Student: The target is a bacterial methylated-DNA--protein-cysteine methyltransferase.

Target sequence: MRSYYLYDFSIGTLRIATLEDAIVEISIVSGRKAHSEGEEKETILVQEAYKELKEYFEGTRRSFDLPLAPQGTMFQKRVWKALLDIPYGETRSYKQIAEVVGSPKGFRAVGLANNKNPIIIVVPCHRVIGADGSLVGYGGGLEVKDQLLRLEHTYLTGQQELL

Starting binder: MLTKEEKKYIDRAIEDLDDAYDLVEALANSFKMRGYEKYYEEAKDILEKIEDAIFNLYDIEFALQ

Tutor: All structures and binding outcomes here are computed predictions, not laboratory measurements.

Student: What does F55S, in the binder's second helix, do?

Tutor: Predicted binding is weaker. In the starting design, our reference, F55 lies against target residues T73, F75, Q76, L112 and A113. With serine, the binder cannot be placed with confidence. A small polar side chain probably cannot cover this largely nonpolar patch, and F55 stays.

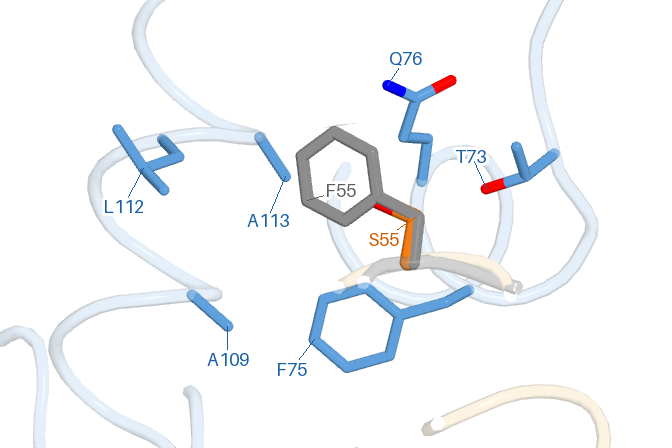
F55S near target T73, F75, Q76, L112 and A113, with the old side chain gray, the new one orange and target residues blue. Only one of the repeated predictions is pictured each time, with dashes for its possible hydrogen bonds; only those that persist from model to model count as bonds in the text.

Student: And F55L at the same position?

Tutor: Computed binding goes down. The contacts of the phenylalanine ring again give way to an uncertain placement of the binder. Leucine is hydrophobic too, so the patch seems to need the size or flat shape of the ring as well.

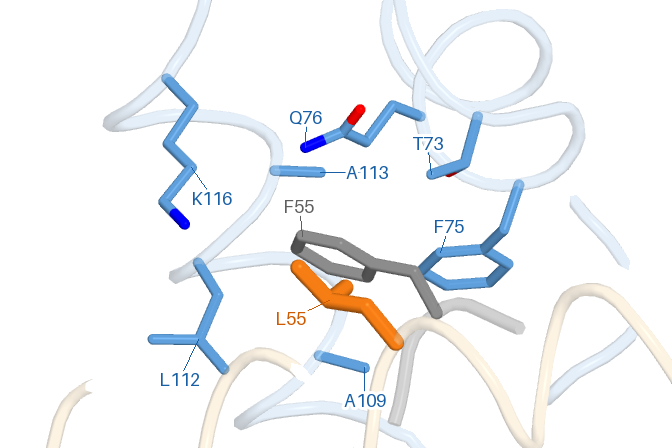
F55L among target residues including F75, Q76, L112 and A113.

Student: What about E51A, one turn earlier in that helix?

Tutor: Predicted binding is stronger, and this design becomes the reference. Binder E51 rests on target L112 and forms a salt bridge with target K116, whereas alanine only grazes L112. Lost contacts do not explain a gain, but the long, charged glutamate may fit poorly beside a hydrophobic leucine.

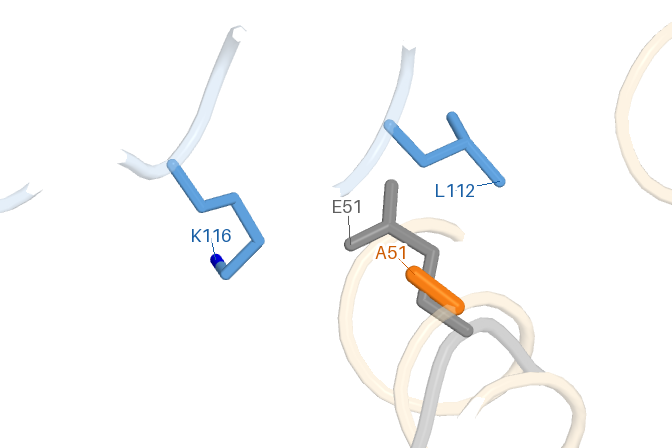
E51A with target L112 and K116.

Student: With A51 in place, what comes of E48D in the second helix?

Tutor: Computed binding goes up, so D48 joins A51 in the reference. Both acids form a salt bridge with target K116, which leaves the cause unclear. Aspartate is one carbon shorter and may hold the same charge pair with less flexibility to give up.

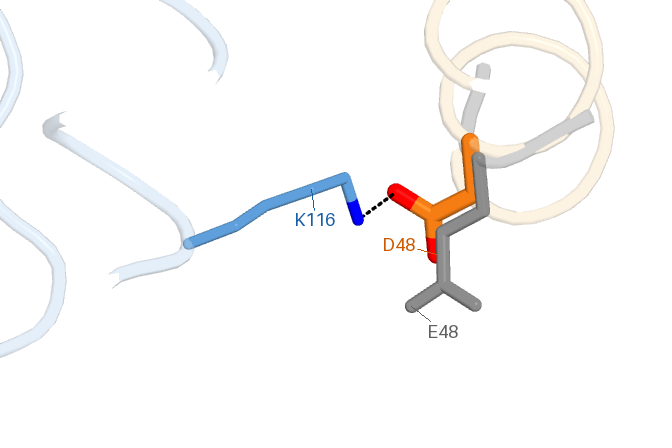
E48D beside target K116.

Student: How does I54V, further along that helix, fare?

Tutor: Predicted binding is about the same. Binder I54 brushes target A109 and L112, and the smaller valine keeps only the light touch on A109. The missing methyl group appears to matter little, and the reference keeps I54.

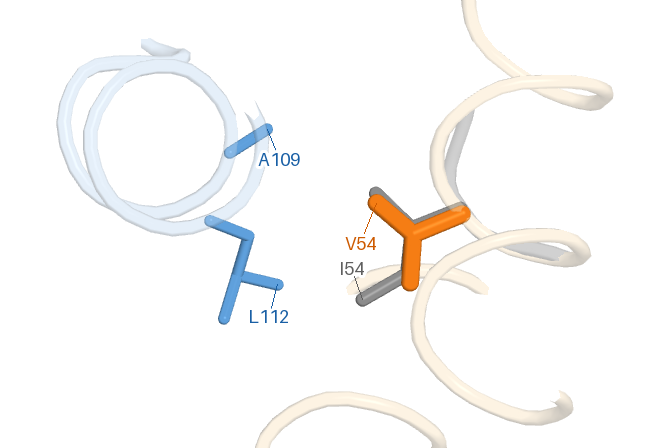
I54V with target A109 and L112.

Student: What happens with D22N, in the binder's first helix?

Tutor: Computed binding holds roughly level. Binder D22 forms a salt bridge with target R108, while neutral asparagine hardly reaches it. The bridge from binder D18 to R108 disappears too, suggesting that these charge pairs contribute little overall. D22 is retained.

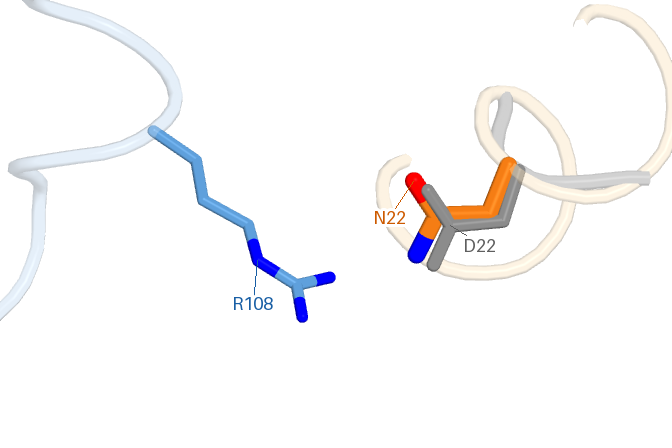
D22N beside target R108.

Student: Back in the second helix, what does F55Y do?

Tutor: Predicted binding is much weaker. Tyrosine still meets target T73, F75, Q76, L112 and A113, but lacks the close contacts that F55 has with A109 and K116 in the current reference. It adds a hydrogen bond to the backbone of target A113, and binder D59 now leans on target F75. Perhaps burying the hydroxyl, or shifting the ring to accommodate it, costs more than that bond returns. F55 stays.

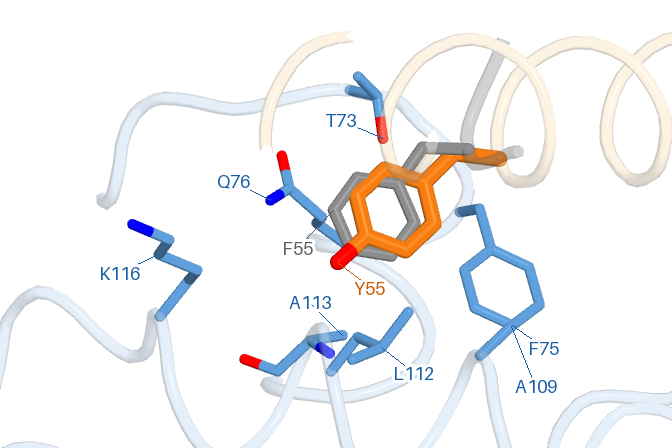
F55Y surrounded by target T73, F75, Q76, A109, L112, A113 and K116.

Student: And D59H, a turn further on?

Tutor: Computed binding goes down sharply. Binder D59 sits against target M74 and hydrogen bonds to the backbone of M74 and F75. The histidine design has no reliable bound arrangement. A compact carboxylate suits exposed backbone NH groups, and a bulkier, mostly neutral ring probably cannot take its place. The edit is dropped.

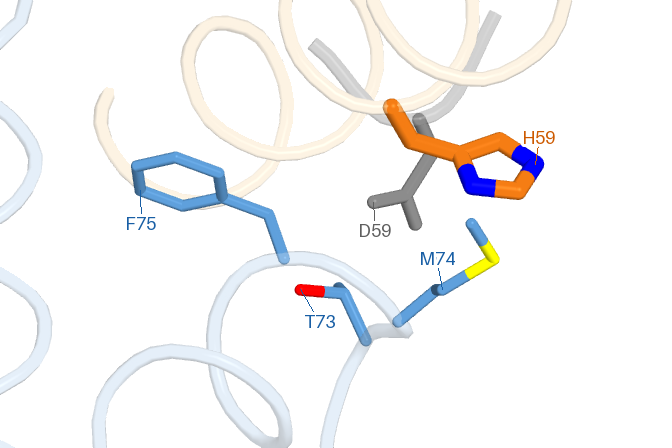
D59H with target T73, M74 and F75.

Student: What if binder position 51 changes again, with A51V?

Tutor: That makes predicted binding far weaker. In the reference, A51 lightly touches target L112 and K116. Valine presses more fully on L112, and binder Y21 gains contact with target R108, but the salt bridge from binder D48 to target K116 is lost. The branched side chain may crowd this spot and shift the binder. Alanine, which stays, outperforms both glutamate and valine, pointing to a preference for small size.

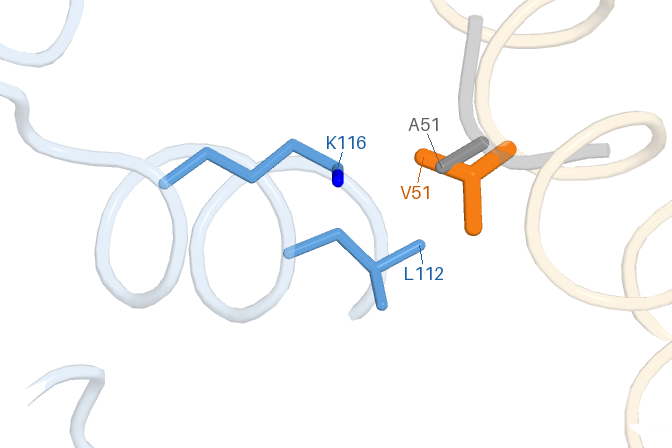
A51V next to target L112 and K116.

Student: How does Y58M in the second helix turn out?

Tutor: Computed binding goes down. Binder Y58 lies against target F75, S103 and A109. Methionine keeps F75 and A109 but loses S103, in a target loop. A flexible chain may span this surface less well than a broad ring, and the reference is unchanged.

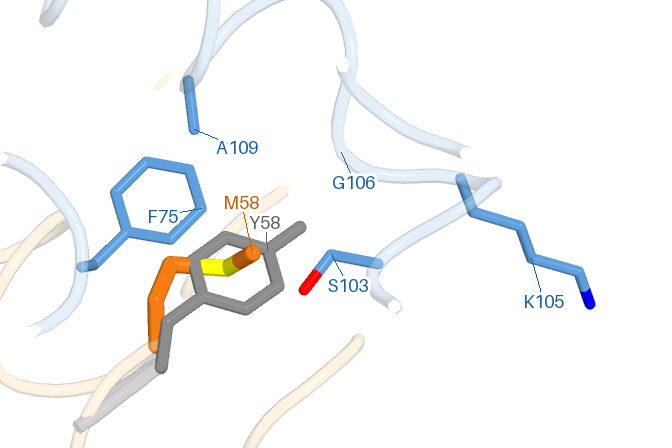
Y58M with target F75, S103, K105, G106 and A109.

Student: What about D18F in the first helix?

Tutor: Predicted binding is stronger, and F18 enters the reference alongside D48 and A51. Binder D18 contacts target R108 and forms a salt bridge with it. Phenylalanine gives up the charge pair but stays against R108 and extends to target A109 and L112. Covering that nonpolar surface plausibly outweighs the lost bridge.

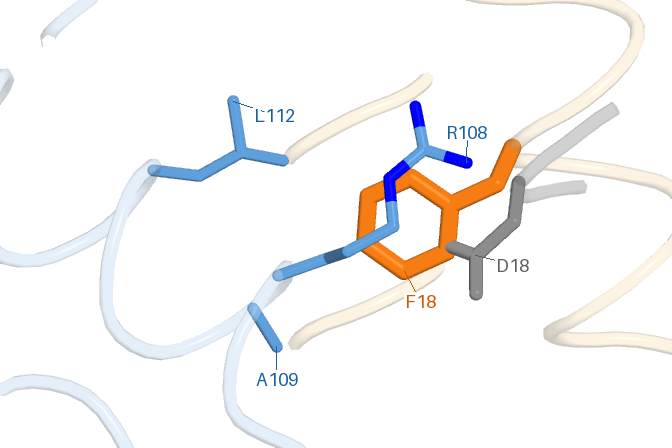
D18F with target R108, A109 and L112.

Student: What does D59K do in the second helix of this design?

Tutor: It sends computed binding far down. Aspartate's hydrogen bonds to the backbone of target M74 and F75 give way to a complex too uncertain to interpret. Lysine's positive side chain cannot accept such bonds, so, as with histidine, losing the carboxylate is the likely cause. D59 stays.

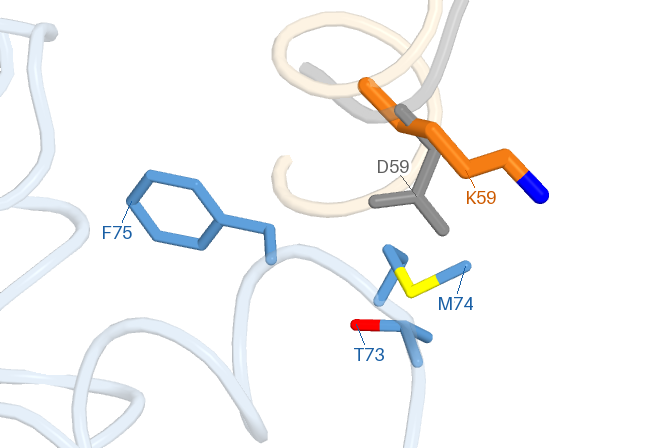
D59K near target T73, M74 and F75.

Student: And N56L, in the same helix?

Tutor: There is little change in predicted binding. Binder N56 just skims target T73, and leucine settles more closely against it. The fuller contact with this loop residue brings no evident benefit, so the reference keeps N56.

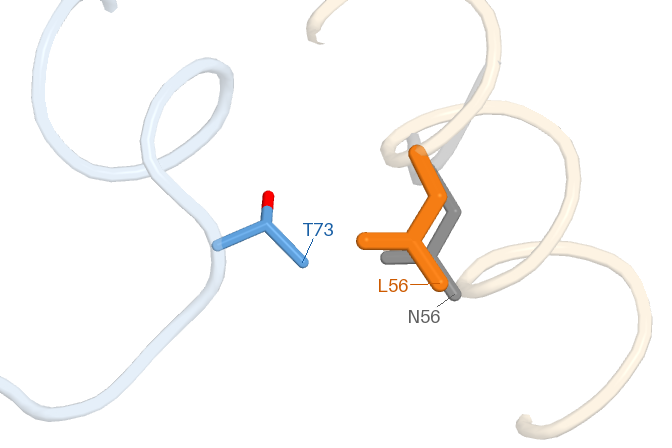
N56L beside target T73.

Student: What comes of D52N, a turn earlier?

Tutor: Computed binding stays about where it is. Binder D52 has no consistent partner on the target, and asparagine makes only glancing contact with target Q76. The charge here seems unimportant, and the edit is not carried forward.

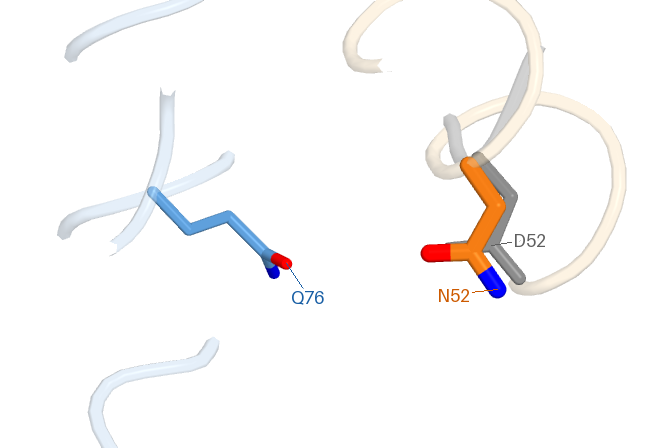
D52N with target Q76.

Student: How does Y58F in that helix compare with the reference?

Tutor: Predicted binding is weaker. Both rings contact target F75, S103, G106 and A109, so the contacts do not explain the difference. Only the hydroxyl is removed, which suggests that it helps, although no hydrogen bond to the target is evident. Y58 stays.

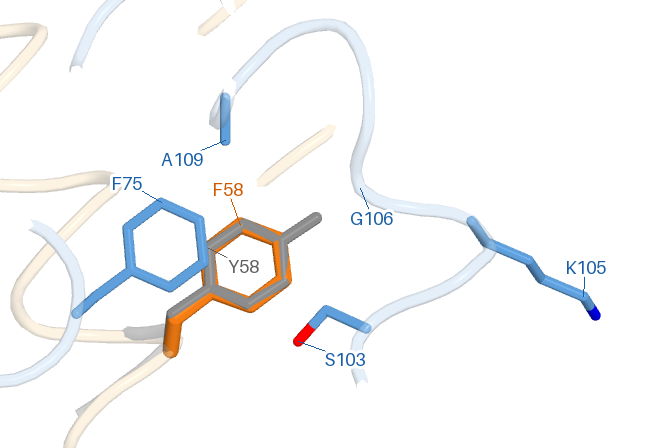
Y58F among target F75, S103, K105, G106 and A109.

Student: What happens with E25F in the first helix?

Tutor: Computed binding is essentially unchanged. Neither glutamate nor phenylalanine makes lasting contact with the target from here. The added ring presumably has nothing to settle against, and E25 remains.

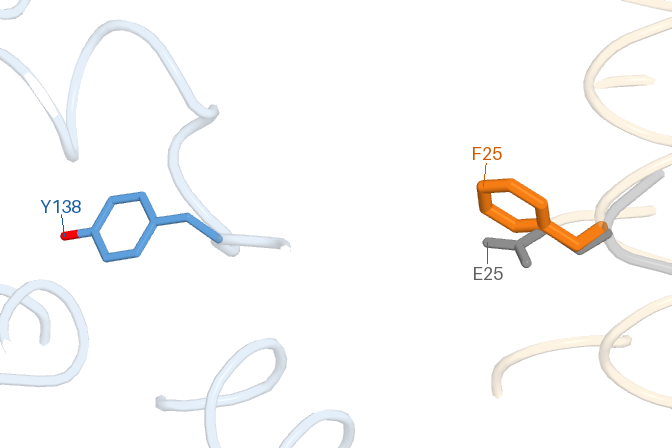
E25F shown with target Y138.

Student: And Y21F, one turn back?

Tutor: Predicted binding comes out much the same. Either ring rests on target L112, so this hydroxyl looks dispensable, unlike the one on binder Y58. The reference keeps Y21.

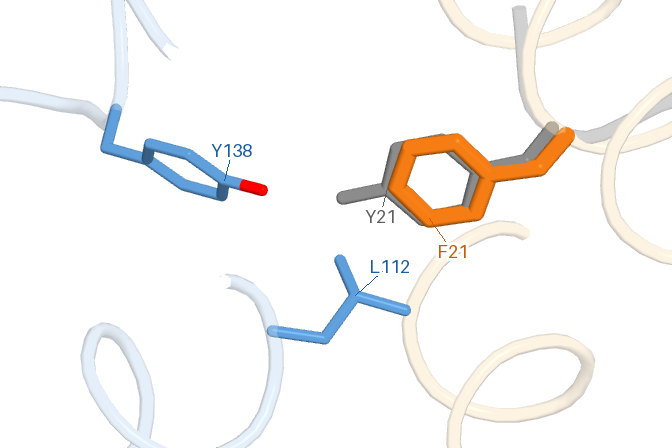
Y21F with target L112 and Y138.

Student: What does F18L do in the same helix?

Tutor: It leaves computed binding about level, so F18 stays. Phenylalanine covers target R108, A109 and L112, while leucine keeps close contact only with R108 and adds a backbone hydrogen bond to it. Elsewhere, binder D19 gains a salt bridge with R108, and binder Y58 loses contact with target G106. These gains and losses may offset each other.

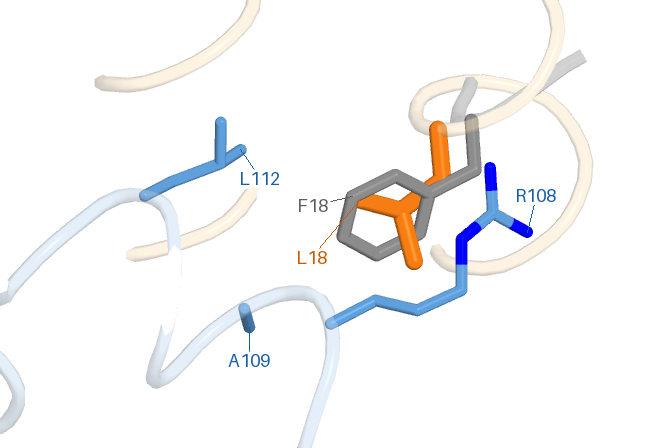
F18L near target R108, A109 and L112.

Student: Which design is best overall?

Tutor: The one carrying E51A, E48D and D18F. Its predicted binding is far stronger than that of the starting design, and its interface is modelled with confidence.

Final binder: MLTKEEKKYIDRAIEDLFDAYDLVEALANSFKMRGYEKYYEEAKDILDKIADAIFNLYDIEFALQ

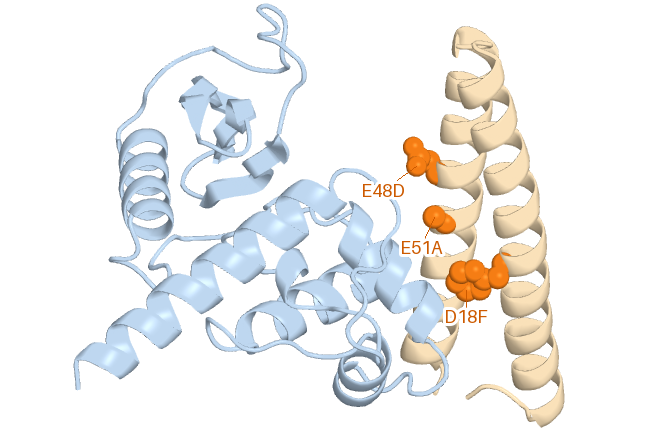
The whole final complex, with the target pale blue, the binder pale orange and the side chains from D18F, E48D and E51A as orange spheres.

Student: So what does this target want from a binder?

Tutor: The predictions favor an interface carried by the binder's second helix. Position 55 calls for phenylalanine against the target patch around F75, L112 and A113. Position 59 calls for aspartate facing the backbone of target M74 and F75, and position 58 for tyrosine reaching from target F75 and A109 to the S103 loop. Nearby, they favor a small alanine at binder position 51 and aspartate at 48, paired with target K116. Binder F62 lies against target R78, though no edit tests its importance.

The first helix is more tolerant. Phenylalanine at binder position 18 is favored over aspartate beside target R108, with leucine doing about as well as the ring. Either tyrosine or phenylalanine serves at 21, and the salt bridge from 22 appears optional.

In the binder, the predictions argue against serine, leucine or tyrosine at 55, histidine or lysine at 59, methionine or phenylalanine at 58, and valine or glutamate at 51. They also show no benefit from extra hydrophobic bulk at 25 or 56, away from the central patch.